An isoleucine in a surface loop was the most distinctive residue of this site: framework and CDR3 side chains of the starting nanobody both closed around it. The target was an intracellular proteinase inhibitor BsuPI domain-containing protein from Gemmatimonas. Every structure and binding effect described here was computed, not measured.

Target sequence: MTKVWLMGVMLLTGTGCSDPAAPSGPVYIDVASSFSRNDRGVAEVPFAVGNKGSASVRVDRCGSSLSVGVERREGGSWQSYKPAFCITSVPMDPVPLEAAARREQLTHVQESGMYRLVLSTESGSVASSTFTVR

Starting nanobody: QVQLQESGGGVVGPGGSLRLACAFSGRTSSIVSAAWFRQTPGEERDFVAAIEWDYGPPSYGDFVEGRFTITRDNAKNTVNLQMNFLKPEDTADYYCAALARESRGSYSEYWGQGTQVTVSS

In silico complex, binder last:
């Protein structure tokens, strides 16, 4: 059966899994490909969130920080490793990430593995590239 | 189950300082983050500050403007809020909250009963 779902080829791998593997808009998360844990068993993971588009995009936040979670690859799927820093039942208004803006933040990981960073925006979820922690 | 108890509230003049503490007990090893909120009568709770339980930078509400500092002491199972340069508009009930892991990917939030901060003449 050669039924063409060429537009759906990418859909077969990503649809229904709730796995935002790639950004769907101008917001991006930059992170290095690998990190090592320090003497205290903690990997410091610097990253940046930016907007390469020409219009402001509202992004989720926790106070003065963007609400970036950490997911760990486990058993062929992404699992929450560290949720956003805030208590989620009390909503906060998203903040604008202006055109060409770039914000640097830091998170921490205490276990080896494969990870990605995730952020919710008004246009949907954004994920970083996969990185490893040793 | 995690239990939270605030302390350190009180009455202070404008420009003064107070230090709030939140003591955690119960299943404290499940805590992943802690936060402070405040509420005035008839208003919704407002975000003050948050911090990861183990590591990570703190985060603050817009109105804080560098005046408050959240810190954690994991050995004592406490989170503290140092409040400096207090203004009358900081008058509120201050609540601590914690996010705790129930299972992989599942979290619950817990709240204290609040401590009153009054900034007045």
């Amino acid at each position: 059966m050669t039924k063409v779902w060429l537009m759906g080829v990418m859909l077969l791998t990503g649809t229904g899994c709730s796995d935002p593997a790639a950004p769907s808009g101008p917001v991006y998360i930059d992170v290095a490909s690998s990190f090592s844990r320090n003497d205290r068993g903690v990997a410091e993971v610097p990253f940046a969130v930016g907007n390469k588009g020409s219009a402001s995009v509202r992004v989720d936040r926790c106070g003065s920080s963007l609400s970036v979670g950490v997911e760990r690859r486990e058993g062929g799927s992404w699992q929450s490793y560290k949720p956003a820093f805030c208590i989620t039942s009390v909503p906060m208004d998203p903040v604008p990430l202006e055109a060409a803006a770039r914000r640097e933040q830091l998170t921490h990981v205490q276990e080896s593995g494969m990870y990605r960073l995730v952020l919710s925006t008004e246009s949907g979820s954004v994920a970083s590239s996969t990185f490893t922690v040793r | 189950q995690v239990q939270l108890q605030e302390s350190g509230g009180g009455v202070v003049g404008p420009g003064g300082s107070l230090r709030l503490a939140c003591a955690f007990s119960g299943r404290t090893s499940s805590i992943v983050s802690a936060a402070w909120f405040r509420q005035t009568p008839g208003e919704e709770r407002d975000f003050v500050a948050a911090i990861e339980w183990d590591y990570g930078p703190p985060s603050y509400g817009d109105f804080v403007e560098g005046r408050f500092t959240i810190t954690r002491d994991n050995a004592k199972n406490t989170v503290n809020l140092q409040m400096n340069f207090l203004k009358p508009e900081d008058t509120a009930d201050y609540y601590c909250a914690a996010l705790a892991r129930e299972s992989r990917g599942s979290y619950s939030e817990y709240w204290g009963q609040g401590t009153q901060v009054t900034v007045s003449s």

Numbering runs sequentially along each chain, not by an antibody scheme. That isoleucine was target Ile87, contacted by binder Phe37, Ala97 and Glu109, while CDR2 reached toward target Lys82 and His108. Each design mutated the best binder so far, called the parent, and was compared with it.

## Design 1: R104Y

Binder Arg104, in CDR3, formed a salt bridge with target Glu74 but lay near the like-charged Arg72. With R104Y swapped in, the binder was predicted to bind much like the parent, which was kept. The tyrosine hydrogen-bonded to Glu74 and rested against target Gln79, while binder Arg45 gained contact with target Val90. These gains, and the relieved repulsion, perhaps offset the lost salt bridge.

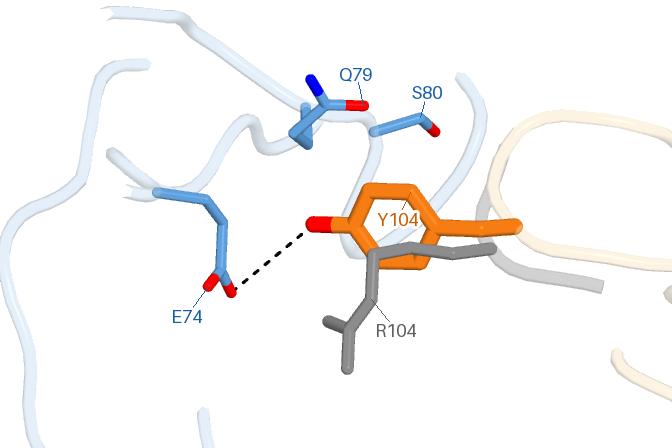
R104Y near target Glu74, Gln79 and Ser80, with the old side chain gray, the new one orange and target residues blue. The close-ups each come from a single predicted structure, whose polar contacts are dashed; only those that persist from model to model count as bonds in the text.

## Design 2: E52R

Binder Glu52, in CDR2, paired with target Lys82 and leaned on Phe85. For the E52R variant, predicted binding deteriorated sharply. No reliable pose emerged, probably because a bulkier, positive side chain now faced the lysine.

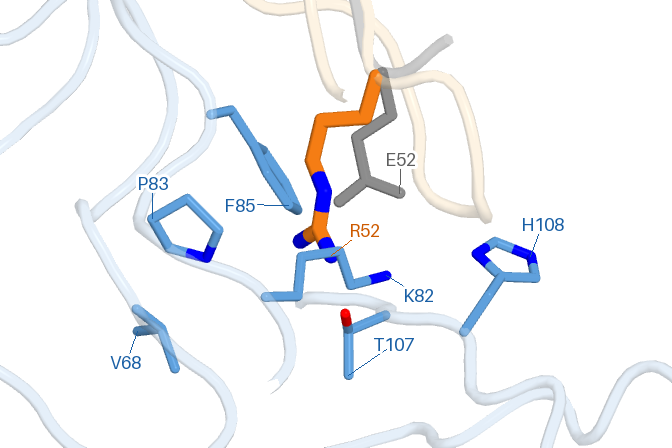
E52R laid onto the parent's pose, near target Lys82, Phe85 and His108.

## Design 3: G56Y

Binder Gly56, in CDR2, only grazed target His108. G56Y was expected to weaken the complex greatly. The variant could not be placed with confidence; the ring may have lacked room, or the loop may have needed glycine's backbone freedom.

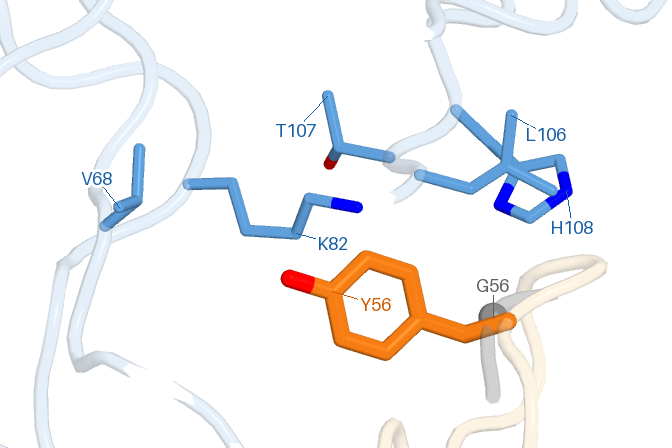
G56Y near target Lys82, Leu106, Thr107 and His108.

## Design 4: A34V

Binder Ala34, in CDR1, had no lasting contact with the target. Swapping in A34V gave a stronger predicted binder, which became the parent. Valine made no lasting contact either, so the interface did not explain the gain. Better packing within the nanobody was one possibility.

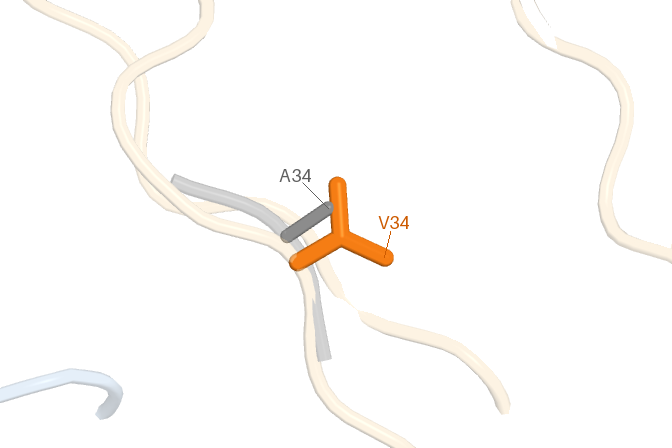
A34V, with no target residue close enough to be drawn.

## Design 5: Y55F

In this parent, CDR2 Tyr55 lay against target Val42, His108 and Gln110. For the Y55F variant, predicted binding persisted essentially unchanged, and tyrosine stayed. Phenylalanine kept the same neighbours, suggesting that the hydroxyl contributed little.

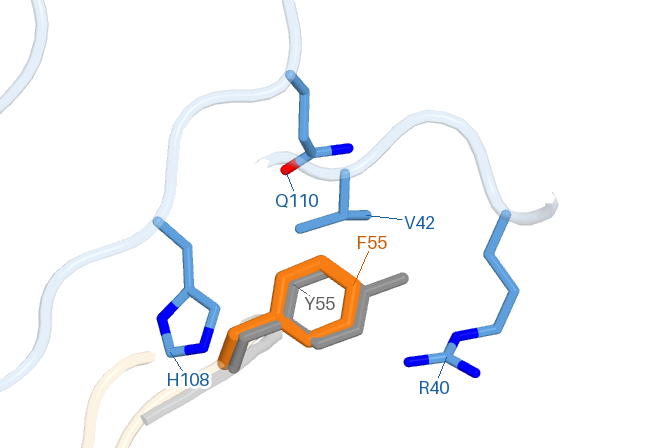
Y55F beside target Arg40, Val42, His108 and Gln110.

## Design 6: S108Y

Binder Ser108, in CDR3, did not consistently touch the target. S108Y was expected to weaken the complex severely. No dependable pose was found. A large ring here may have crowded the interface or displaced its neighbour, binder Glu109.

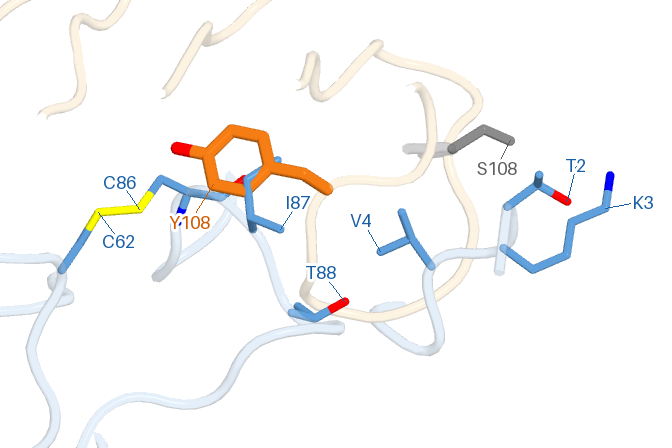
S108Y laid onto the parent's pose, near target Cys86, Ile87 and Thr88.

## Design 7: Y55R

Binder Tyr55 again offered its ring to target Val42, His108 and Gln110. With Y55R swapped in, the binder ended up far weaker in the prediction. Arginine held on to Val42 alone. Its positive charge was probably unwelcome so close to target Arg40.

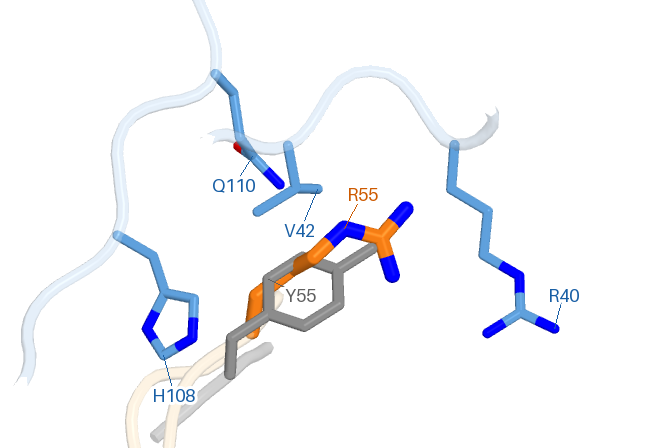
Y55R beside target Arg40, Val42, His108 and Gln110.

## Design 8: E109Q

Binder Glu109, in CDR3, packed against target Ile87 and Ser89 and hydrogen-bonded to both backbone and side chains of Thr88 and Ser89. For the E109Q variant, computed binding fell steeply. The complex no longer had a convincing pose. Glutamine is nearly the same size, so the loop probably needed a charged carboxylate, whose oxygens both accept hydrogen bonds.

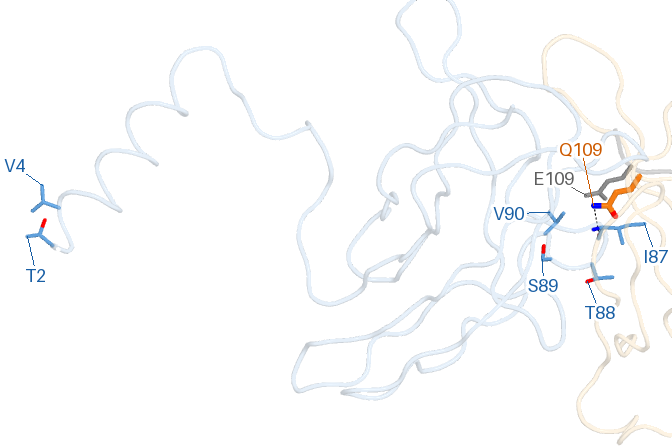
E109Q beside target Ile87, Thr88, Ser89 and Val90.

## Design 9: S108G

Binder Ser108 had no persistent partner on the target. S108G was expected to leave the complex about as it was, and serine was retained. Glycine also made no regular contact. Taken with S108Y, this suggested a position that tolerated trimming but not bulk.

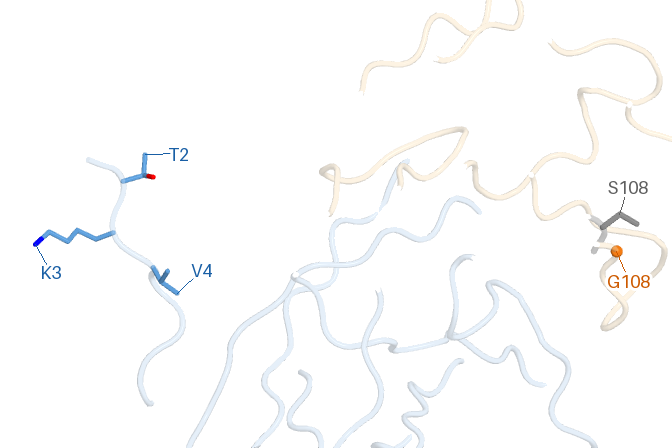
S108G near target Thr2, Lys3 and Val4.

## Design 10: G56Y

The tyrosine substitution was repeated on the parent carrying A34V, where binder Gly56 still just brushed target His108. Swapping in G56Y produced a much weaker predicted binder. Again the pose was uncertain, so valine at binder position 34 apparently did nothing to accommodate the ring.

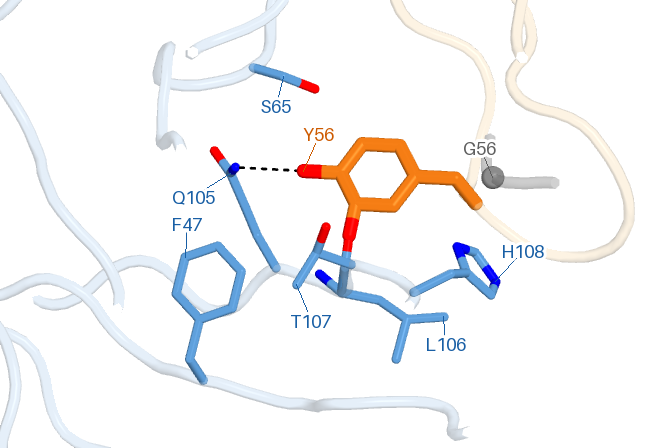
G56Y near target Ser65, Leu106, Thr107 and His108.

## Design 11: V32R

Binder Val32, in CDR1, made only glancing contact with target Pro83. For the V32R variant, modelled binding worsened markedly. Arginine found no stable partner, and binder Tyr55 lost target Val42, although binder Phe47 gained Cys86 and binder Tyr107 hydrogen-bonded to the Tyr81 backbone. The long, charged side chain may have shifted how the loops sat.

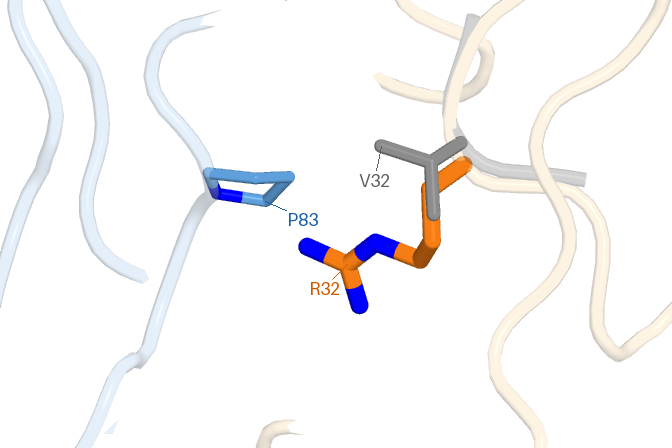
V32R near target Pro83.

## Design 12: Y55E

The parent's Tyr55 covered target Val42, His108 and Gln110. Y55E was expected to leave the complex roughly unchanged, and was not adopted. Glutamate kept Val42 and His108, lost Gln110 and formed a salt bridge with target Arg40; binder Ser59 also gained contact with target Phe85. The charge pair plausibly compensated for the ring, consistent with arginine's poor showing here.

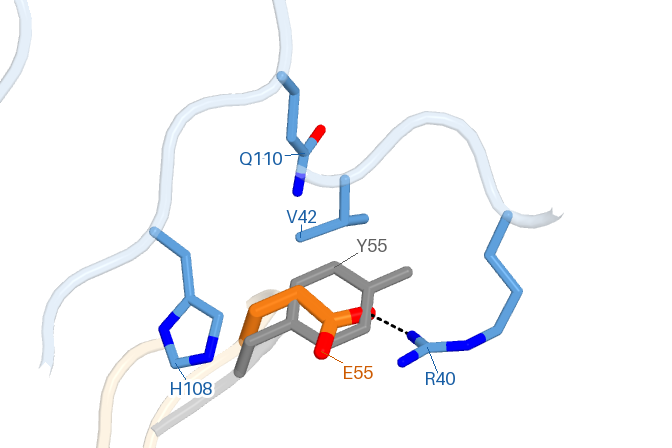
Y55E beside target Arg40, Val42, His108 and Gln110.

## Design 13: E109Y

Binder Glu109 lay on target Ile87 and held Thr88 and Ser89 through hydrogen bonds. With E109Y swapped in, the binder ended up far weaker by prediction. No trustworthy pose remained. Like glutamine, tyrosine lacked the carboxylate, which again seemed to be what this loop required.

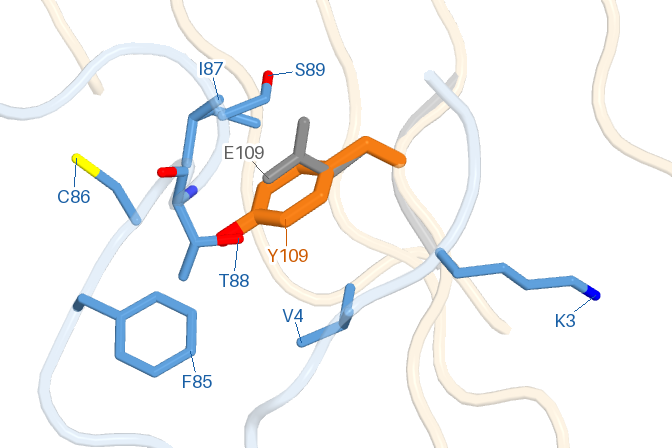
E109Y laid onto the parent's pose, near target Ile87, Thr88 and Ser89.

## Design 14: G56Q

Binder Gly56 sat at the edge of contact with target His108. For the G56Q variant, predicted binding dropped heavily, and no clear pose emerged. Since a flexible polar side chain fared as poorly as a ring, the likely constraint was space or backbone geometry.

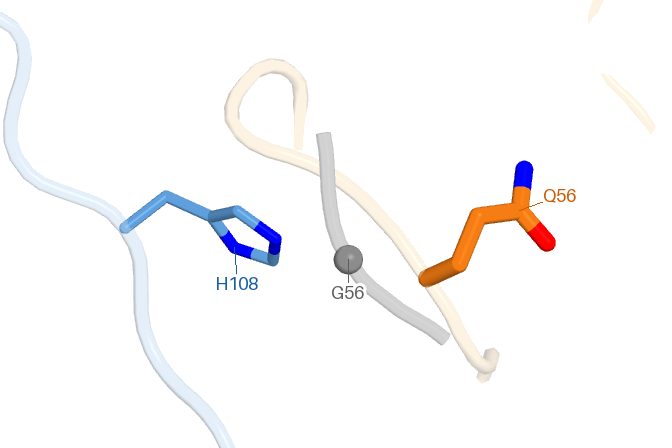
G56Q laid onto the parent's pose, near target His108.

## Design 15: Y107F

Binder Tyr107, in CDR3, rested on target Pro83. Y107F was expected to strengthen the complex, and this design became the parent, retaining A34V. Phenylalanine kept Pro83 and added target Ser80. Without a hydroxyl to desolvate, the ring may have settled more closely against this surface.

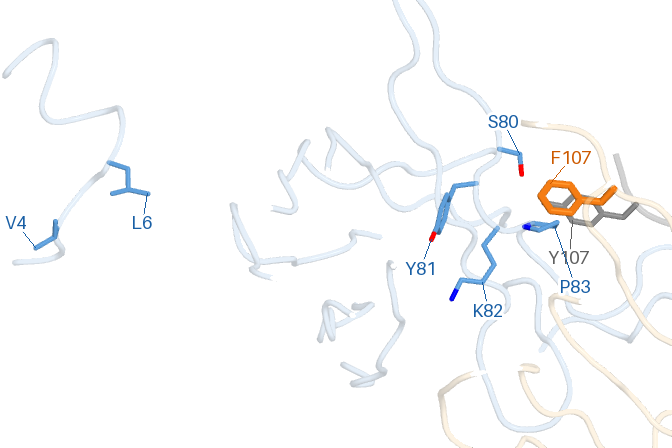
Y107F near target Ser80, Tyr81, Lys82 and Pro83.

## Design 16: D54K

Binder Asp54, in CDR2, hydrogen-bonded to target Gln110. Swapping in D54K left predicted binding about level with the parent, so aspartate stayed. Lysine scarcely reached Gln110, suggesting that this hydrogen bond was worth little, perhaps because water could replace it.

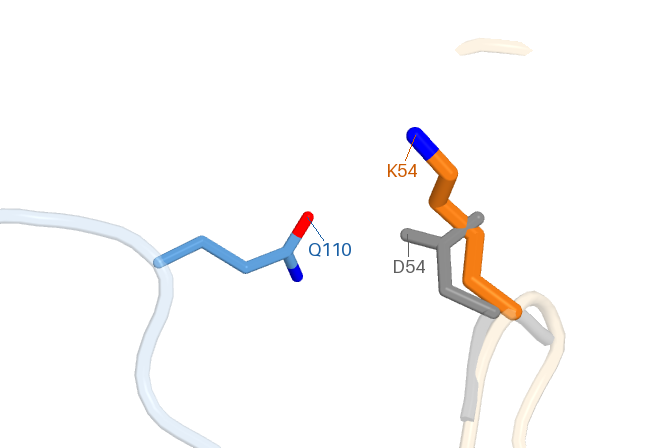
D54K near target Gln110.

## Design 17: G105Q

Binder Gly105, in CDR3, skimmed target Gln79 and Ser80. For the G105Q variant, predicted binding deteriorated, and the mutation was dropped. Glutamine packed against Gln79 and hydrogen-bonded to it, but binder Phe107 lost Ser80. The new contacts may have come at the cost of the ring's fit.

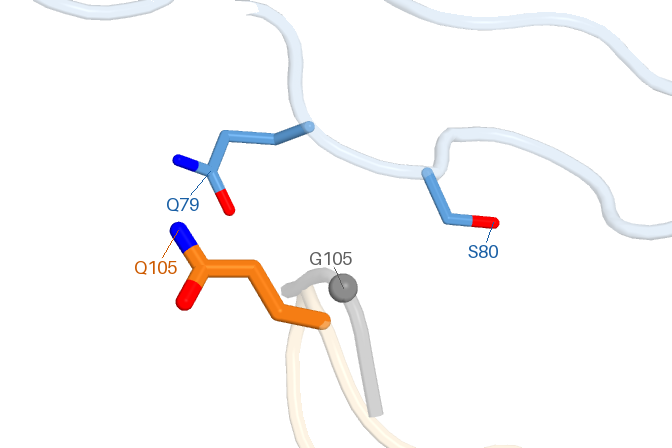
G105Q near target Gln79 and Ser80.

## What the target wanted

The best design was A34V+Y107F. It was predicted to bind far better than the starting nanobody, although confidence in its interface was only moderate.

Final sequence: QVQLQESGGGVVGPGGSLRLACAFSGRTSSIVSVAWFRQTPGEERDFVAAIEWDYGPPSYGDFVEGRFTITRDNAKNTVNLQMNFLKPEDTADYYCAALARESRGSFSEYWGQGTQVTVSS

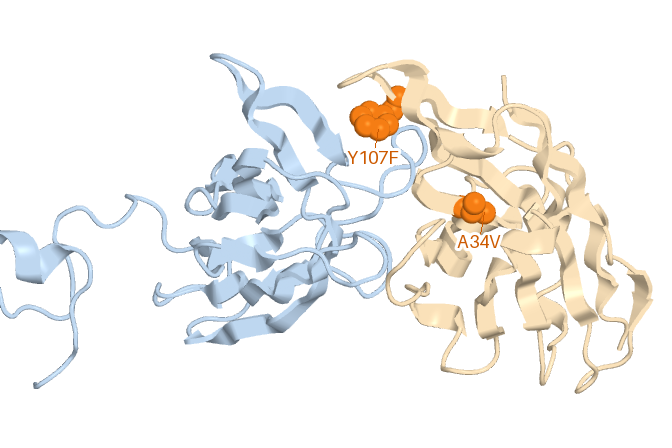
The final complex, with the target pale blue, the binder pale orange and the side chains changed by A34V+Y107F as orange spheres.

In the model, binder framework residues Phe37, Phe47 and Trp111 covered a hydrophobic patch of target Ile87, Val90 and Met92. Binder Ser59 and Tyr60 hydrogen-bonded to the loop around target Ser64, and binder Asp62 paired with target Arg61. These positions were never mutated, so their importance was only inferred.

Among the tested binder positions, the predictions favored glutamate at 109 for target Thr88 and Ser89, and glutamate at 52 opposite target Lys82. They favored phenylalanine at 107 against target Ser80 and Pro83, and valine at 34, away from direct contact. Binder position 55 accepted an aromatic ring or glutamate, while 54 and 104 each tolerated a very different side chain.

The predictions argued against arginine at binder positions 32, 52 and 55, against losing the carboxylate at 109, and against added bulk where the binder was small. They favored keeping glycine at 56 and 105, and serine or glycine at 108.